# Fitting a nanobody to a DUF4873 protein

How can a binder cover greasy side chains while satisfying the polar groups around them? The site considered here, on a DUF4873 domain-containing protein from Streptomyces, mixes both kinds of chemistry across a short helix and a neighbouring loop. All structures and outcomes below are model predictions, unverified by experiment.

Target sequence: MTSRYEGDAVLMAGRLQIPVEAHLVTVDPDGWRGSLRGVPTSRVFDLHDSDVLRLSMPDGQVRQVHMEQASHAHESEFTVVPVSGDGPPPFS

Starting nanobody: EVQLVESGGGLVQPGRSLTLSCAASGFTVSDPLMGWYRQAPGKQRELVAAIFGSDINYADSVKGRFTISRDNAKNSIYLQMNSLRPEDTALYYCAALDLTTLVIYWGQGTQVTVSS

In silico complex, binder last:
Amino acid sequence: MTSRYEGDAVLMAGRLQIPVEAHLVTVDPDGWRGSLRGVPTSRVFDLHDSDVLRLSMPDGQVRQVHMEQASHAHESEFTVVPVSGDGPPPFS
Amino acid sequence: EVQLVESGGGLVQPGRSLTLSCAASGFTVSDPLMGWYRQAPGKQRELVAAIFGSDINYADSVKGRFTISRDNAKNSIYLQMNSLRPEDTALYYCAALDLTTLVIYWGQGTQVTVSS
């Protein structure tokens, strides 16, 4: 049972697809959470406006994700987006 | 208190140009994520353009016609709207997003009407 993932993924907000570096962990009793790095800061409006966000993994797994509290931007043009998901993680 | 004040709306003929301005005040940061939204009657509000530093994006429907810019000295953003079409008719809102809370602040809106 894999407890974490660090690697490429694609954040999907409607038709918008954003390549990200996902850092995810499983949480007890159910679910998973982490951060998505490399989101262009100007796209945070699009994430905020989306009813449903999805994370697509290189192996084809897709899960709905929820954007949590925004993290601090270390680079002015990129934001690290904290996320969570319920149920099975998109990695194992 | 955060305040966003739009100006520059009006009635113009198709094919003409208009510049919107938004003056921001009350922010503790000097460079918030900012953008322009619009809402036509009976439609949902939609993002038109967003700017953060040199990072800019546009809605597909306005690319090549609209330009967003920022003047940090004046705490203002602008929307240059060229080649206006009747479908650009909407109430245009300035918006600013606090990246630490994800709270969006809205202006009151400025009306743009494109009609023959």

Numbering runs sequentially along each chain, without an antibody scheme. Every mutation is in the binder, and each mutant is made from and compared with the incumbent, the best design so far.

## Mutant 1

Binder Leu33 rests on target Thr41 and Phe45, Asn57 hydrogen-bonds to target Ser42 and Arg43, and Ile104 lies against target Phe45 and His48. How would binding shift with Leu33 to Asn, Asn57 to Asp and Ile104 to Arg?

It would likely weaken greatly. No reliable bound arrangement emerges. Polar groups around Phe45 may be costly, but the mutations' effects cannot be separated.

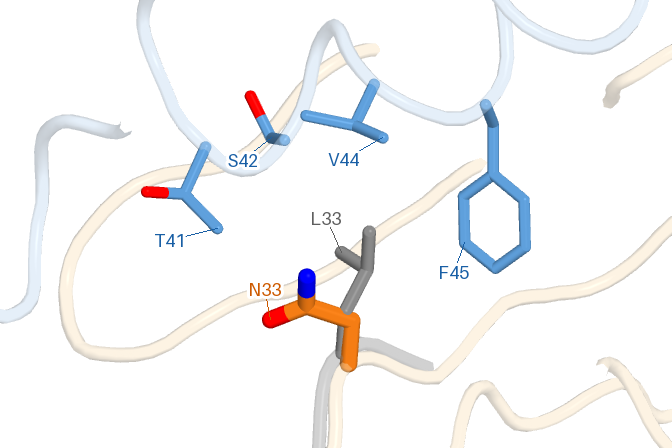
Leu33 to Asn, overlaid on the earlier pose, with the old side chain gray, the new one orange and target Thr41, Ser42, Val44 and Phe45 blue. These views use one predicted model apiece and draw its polar contacts as dashes; the text counts only contacts that most of the models share.

## Mutant 2

Binder Ile56 only grazes target Ser42. Is binding preserved, improved or reduced after Ile56 to Leu?

It is predicted to be roughly preserved, and the incumbent stays. Leucine is equally peripheral, which probably explains the tolerance. Binder Asn57 trades a hydrogen bond to target Ser42 for one to Asp46.

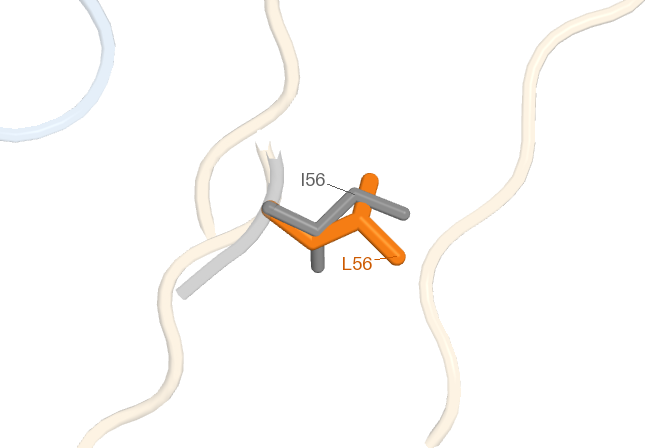
Ile56 to Leu, with no target residue near enough to draw.

## Mutant 3

Binder Met34 brushes target Phe45, Asp55 hydrogen-bonds to target Thr41 and Ser42, and Leu102 touches target Met67. Would Met34 to Tyr, Asp55 to Gly and Leu102 to Trp make binding worse or better?

Better, the model predicts, and all three carry forward. Trp102 spans target Val44, Met67 and Ala70, with hydrogen bonds to His48 and the Glu68 backbone. Binder Thr100 gains a backbone bond to target Ala70. Tyr34 stays marginal, and Gly55 gives up the aspartate's bonds. The broad indole ring plausibly helps, although it is not tested alone.

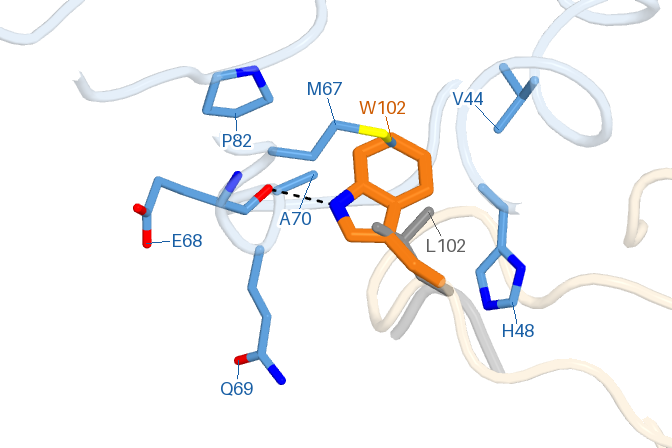
Leu102 to Trp among target Val44, His48, Met67, Glu68 and Ala70.

## Mutant 4

Binder Leu33, Ala50 and Leu97 all press on target Phe45, while Ile56 skims target Ser42. In short, what is the expected effect of Leu33 to Ala, Ala50 to Thr, Ile56 to Glu and Leu97 to Lys?

Binding is expected to diminish sharply. Ala33 no longer reaches target Thr41 or Val44. Thr50 and Lys97 hydrogen-bond to target Ser42 and His48 respectively, but this probably cannot repay the lost packing and a charge among nonpolar groups.

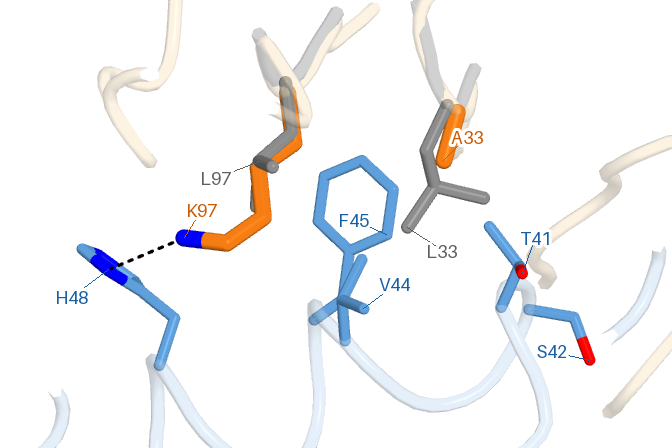
Leu97 to Lys and Leu33 to Ala beside target Thr41, Val44, Phe45 and His48.

## Mutant 5

Binder Ala50 and Ala95 flank target Phe45, and Asn57 bonds to target Ser42 and Arg43. Do Ala50 to His, Asn57 to Glu and Ala95 to Trp affect binding at all?

Yes, predicted binding is far weaker, and the binder cannot be placed with confidence. Large rings may crowd out Phe45, though no contacts are available to confirm this.

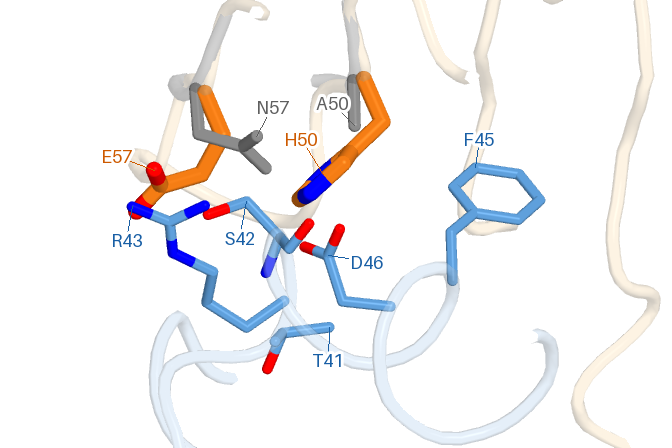
Asn57 to Glu and Ala50 to His, overlaid on the earlier pose, near target Ser42, Arg43, Phe45 and Asp46.

## Mutant 6

Binder Leu97 lies across target Val44, Phe45 and His48. How would binding respond to Leu97 to Gly?

It would probably weaken severely. Gly97 scarcely reaches Phe45, and binder Leu33 and Ala95 also lose contacts. Removing the side chain likely leaves a cavity and loosens the binder's CDR3 loop.

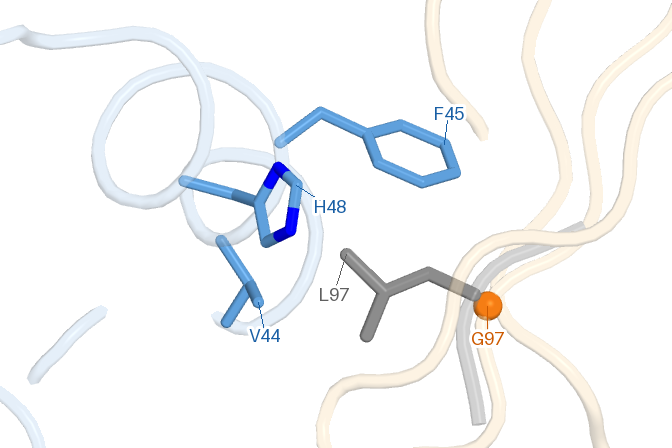
Leu97 to Gly opposite target Val44, Phe45 and His48.

## Mutant 7

Binder Gly55 has only glancing contact with target Ser42 and Glu77. Does Gly55 to Thr preserve, improve or reduce binding?

It reduces predicted binding. Thr55 adds packing against Glu77, so the contacts do not explain the decline. A branched residue may suit this loop less well than flexible glycine.

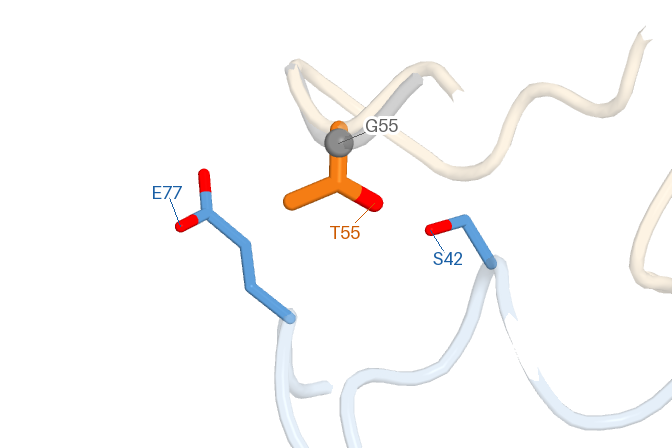
Gly55 to Thr near target Ser42 and Glu77.

## Mutant 8

Binder Leu33 covers target Thr41, Val44 and Phe45. Hypothetically, would Leu33 to Val make a worse binder or a better one?

A better one, by prediction, and it becomes the incumbent. Valine keeps the same partners, while binder Leu99 and Thr100 gain packing on target Ala73 and Ala70 respectively. Valine may be compact enough to let neighbours settle closer, yet large enough to hold the contacts alanine loses.

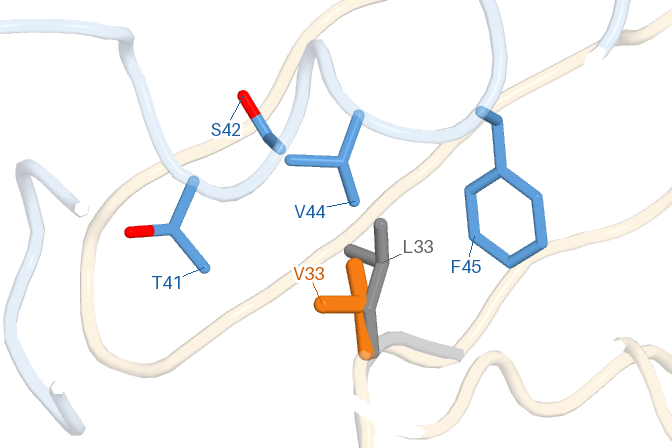
Leu33 to Val against target Thr41, Ser42, Val44 and Phe45.

## Mutant 9

Binder Asn57 hydrogen-bonds to target Arg43 and to both the backbone and side chain of Ser42. What should we expect from Asn57 to Asp?

Binding is expected to fall steeply. Asp57 forms a salt bridge with Arg43 but loses the bond to the Ser42 backbone. Asparagine's amide can donate a hydrogen bond where a carboxylate cannot, and nearby target Asp46 may repel the new charge. These costs apparently outweigh the salt bridge.

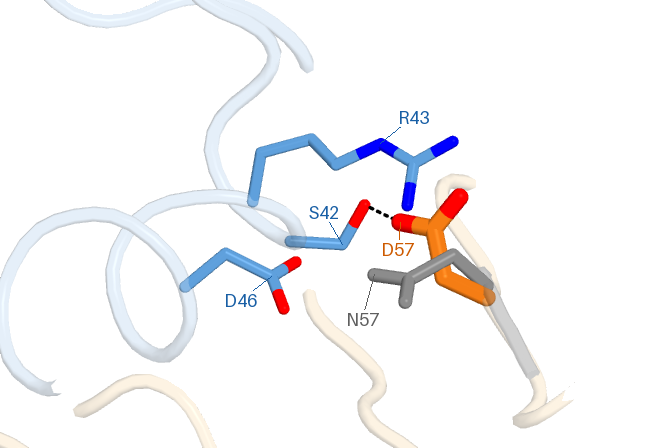
Asn57 to Asp with target Ser42, Arg43 and Asp46.

## Mutant 10

Binder Phe52 meets target Thr41, Glu75 and Ser76. Ile56 grazes target Ser42, Asn57 bonds to its backbone, and Thr100 grips the target loop around Ala70. Do Phe52 to His, Ile56 to Thr, Asn57 to Gln and Thr100 to Ser make any difference?

Yes, modelled binding is much weaker. His52 bonds to the Ser76 backbone but leaves Glu75, Gln57 misses the Ser42 backbone, and Ser100 nearly releases the loop. Glutamine's amide may reach too far, although any of these losses could contribute.

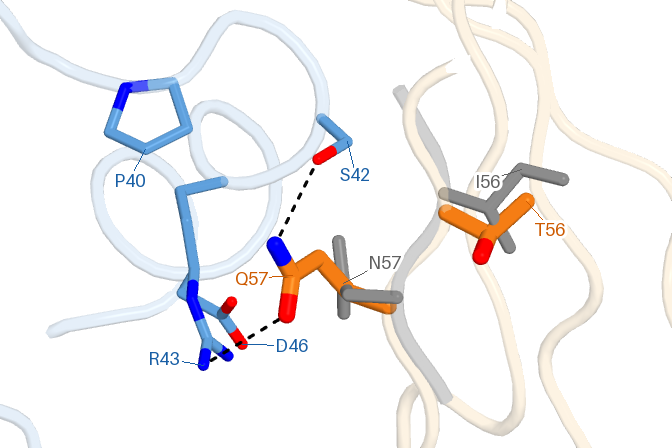
Asn57 to Gln and Ile56 to Thr near target Pro40, Ser42, Arg43 and Asp46.

## Mutant 11

Binder Tyr34 and Gly55 make little contact. Trp102 covers target Val44, Met67 and Val81, and Ile104 meets target Phe45 and His48. How would binding shift with Tyr34 to Met, Gly55 to Asp, Trp102 to Leu and Ile104 to Arg?

It would likely weaken a great deal. Asp55 recovers its hydrogen bonds and Arg104 forms a salt bridge with target Asp49, but Leu102 leaves the tryptophan's patch for target Gln69 and His72. The polar gains seem unable to replace the lost nonpolar cover.

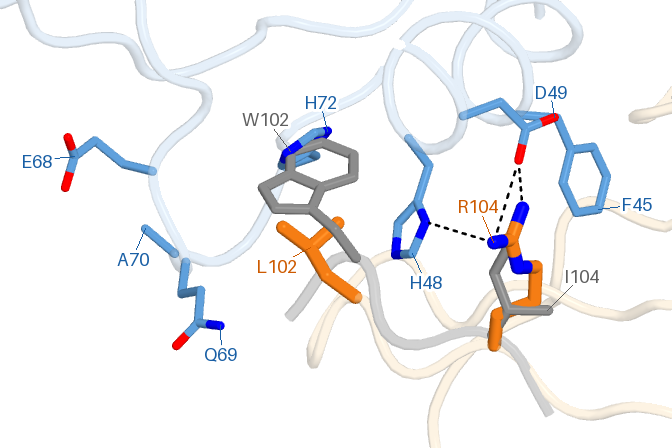
Trp102 to Leu and Ile104 to Arg with target Phe45, His48, Asp49, Gln69 and His72.

## Mutant 12

Binder Thr100 nestles against target Ala70, His72 and Ala73, bonding backbone to backbone with Ala70. Is binding preserved, improved or reduced by Thr100 to Ser?

Greatly reduced, in the model. Ser100 loses the backbone bond and retains only faint contact with Ala70. Serine lacks just a methyl group, which suggests that packing by this methyl holds the two backbones together.

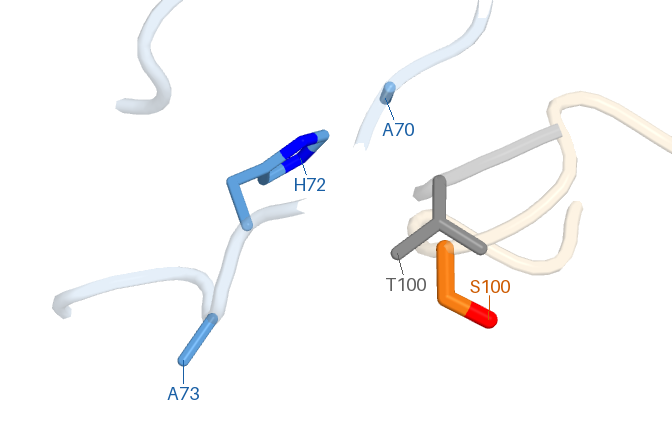
Thr100 to Ser beside target Ala70, His72 and Ala73.

## Mutant 13

Binder Val33 and Ile104 border target Phe45, Asn57 bonds to target Ser42 and Arg43, and Trp102 covers the patch around target Met67. Would Val33 to Leu, Asn57 to Asp, Trp102 to Leu and Ile104 to Arg make binding worse or better?

Far worse, by prediction. Asp57 and Arg104 form salt bridges with target Arg43 and Asp49 respectively, while the Ser42 backbone bond and Met67 packing disappear. Asp57 is damaging alone, so it may explain much of the loss.

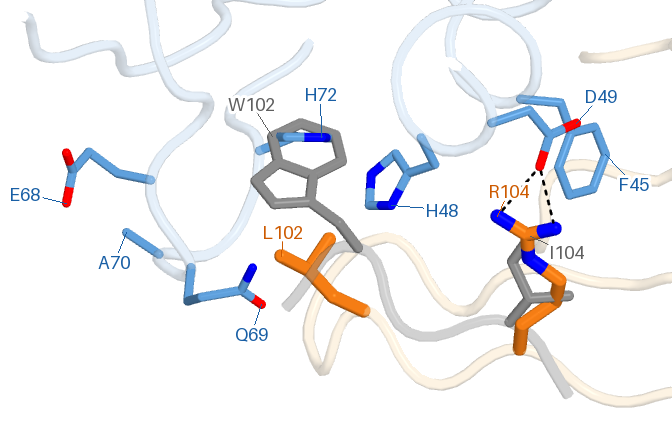
Trp102 to Leu and Ile104 to Arg facing target Phe45, His48, Asp49, Gln69 and His72.

## Mutant 14

The backbone of binder Asp31 bonds to target Glu75. Tyr34 and Gly35 hardly reach target Phe45, and Thr101 skims target Gln69. What is the likely effect of Asp31 to Tyr, Tyr34 to Glu, Gly35 to Ala and Thr101 to Arg?

Binding is expected to diminish greatly. No dependable complex emerges, and the sparse original contacts explain little. Position 34 usually faces a nanobody's core, so a charge there might disturb the fold.

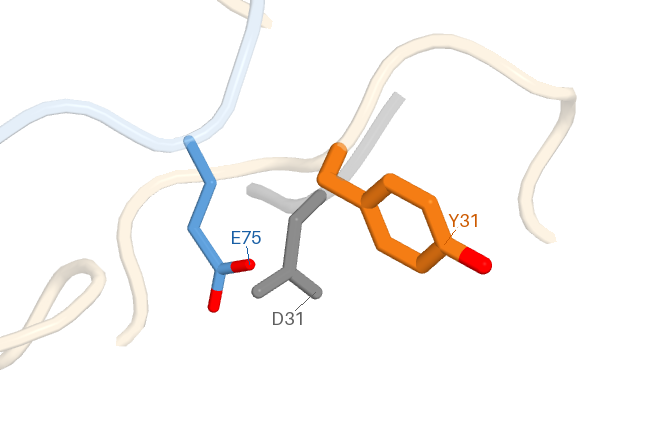
Asp31 to Tyr near target Glu75.

## Mutant 15

Binder Phe52 touches target Thr41, Glu75 and Ser76, and Ile56 brushes target Ser42. Leu97 covers target Val44, Phe45 and His48, while Thr100 holds the loop at target Ala70. Do Phe52 to Tyr, Ile56 to Leu, Leu97 to Ile and Thr100 to Val change binding at all?

Yes, they are predicted to strengthen it, making this the incumbent. Tyr52 and Ile97 keep their predecessors' partners, and binder Asn57 again swaps a bond from target Ser42 to Asp46. Val100 retains the Ala70 backbone bond and lies against target Gln69, His72 and Ala73. No single mutation can take the credit, but threonine's branched shape appears to matter more than its hydroxyl.

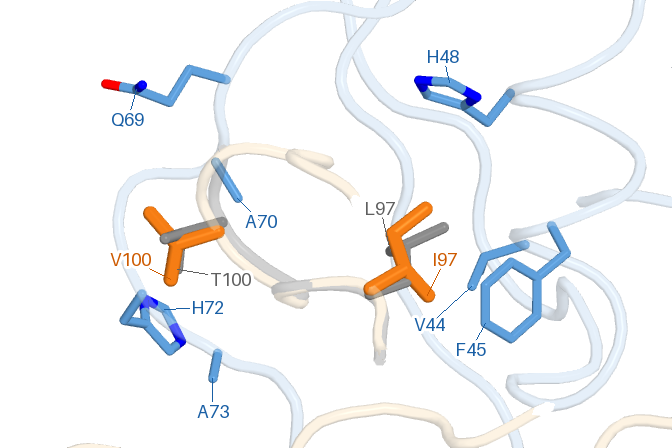
Thr100 to Val and Leu97 to Ile with target Val44, Phe45, His48, Ala70, His72 and Ala73.

## Mutant 16

Binder Val33 sits on the target helix, Tyr52 reaches target Glu75, and Trp102 covers target Val44, Met67 and Val81 while bonding to Glu68. How would binding move with Val33 to Leu, Tyr52 to Phe and Trp102 to Leu?

It would probably weaken sharply. Leu102 keeps Met67 and gains a bond to target His48, but loses the tryptophan's other partners. Phe52 leaves Glu75. Every return to Leu102 fares badly, which suggests the indole matters, although other mutations always accompany it.

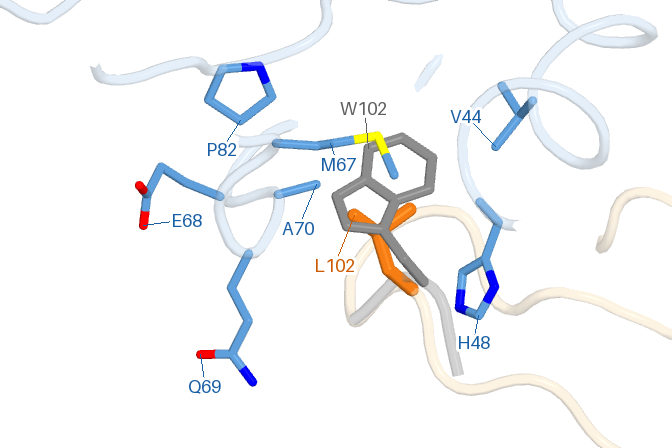
Trp102 to Leu among target Val44, His48, Met67 and Glu68.

## Mutant 17

Binder Ser30 and Gly53 skirt the target loop, Tyr52 meets target Thr41, Glu75 and Ser76, and Asn57 bonds to target Ser42, Arg43 and Asp46. Is binding preserved, improved or reduced after Ser30 to Met, Tyr52 to Phe, Gly53 to Glu and Asn57 to Val?

Predicted binding is greatly reduced. Met30 finds no stable partner, Phe52 leaves Ser76, Val57 forfeits the amide's hydrogen bonds, and Glu53 brings negative charge close to target Glu75. Lost bonds and repulsion are both plausible causes.

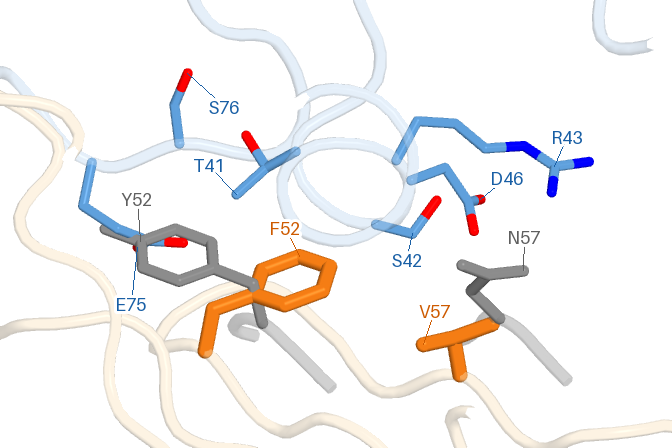
Tyr52 to Phe and Asn57 to Val with target Thr41, Ser42, Arg43, Asp46, Glu75 and Ser76.

## What this target wants

Mutant 15 is the best design overall, with predicted binding far better than the start. It carries Leu33 to Val, Met34 to Tyr, Phe52 to Tyr, Asp55 to Gly, Ile56 to Leu, Leu97 to Ile, Thr100 to Val and Leu102 to Trp.

Final sequence: EVQLVESGGGLVQPGRSLTLSCAASGFTVSDPVYGWYRQAPGKQRELVAAIYGSGLNYADSVKGRFTISRDNAKNSIYLQMNSLRPEDTALYYCAAIDLVTWVIYWGQGTQVTVSS

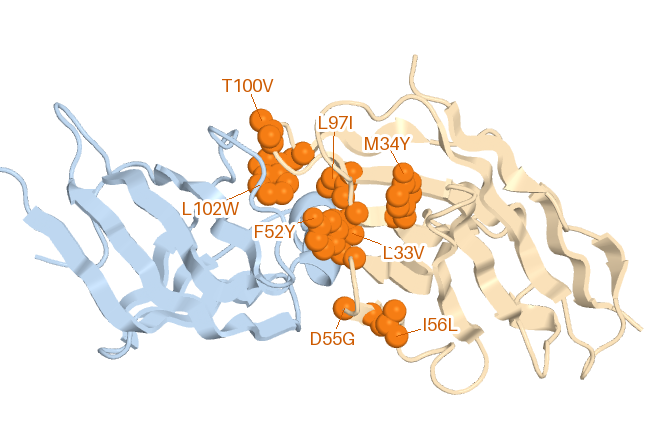
The final complex, with the target pale blue, the binder pale orange and side chains that differ from the start as orange spheres.

The predictions favor a close-fitting, largely nonpolar cradle for target Phe45, built from binder Val33, Tyr37, Leu47, Ala50, Ala95, Ile97 and Ile104. Valine suits position 33, and position 97 calls for the bulk of leucine or isoleucine.

Along the target loop, they favor a branched residue at binder position 100 to support the backbone bond to target Ala70. The best design also has tryptophan at 102 over target Val44, Met67 and Val81, and tyrosine at 52 beside target Glu75, though neither is tested alone. At the helix's polar edge, binder Asn57 is preferred, probably because its short amide reaches the target Ser42 backbone. Glycine outperforms threonine at binder position 55, while 56 accepts isoleucine or leucine.

The predictions argue against stripping carbon from binder positions 97 or 100 and against replacing Asn57. Less directly, they discourage crowding or charging the cradle and placing an acid near target Glu75. No mutant that gains a salt bridge improves, so fitted packing and well-placed backbone hydrogen bonds look like the better priorities here.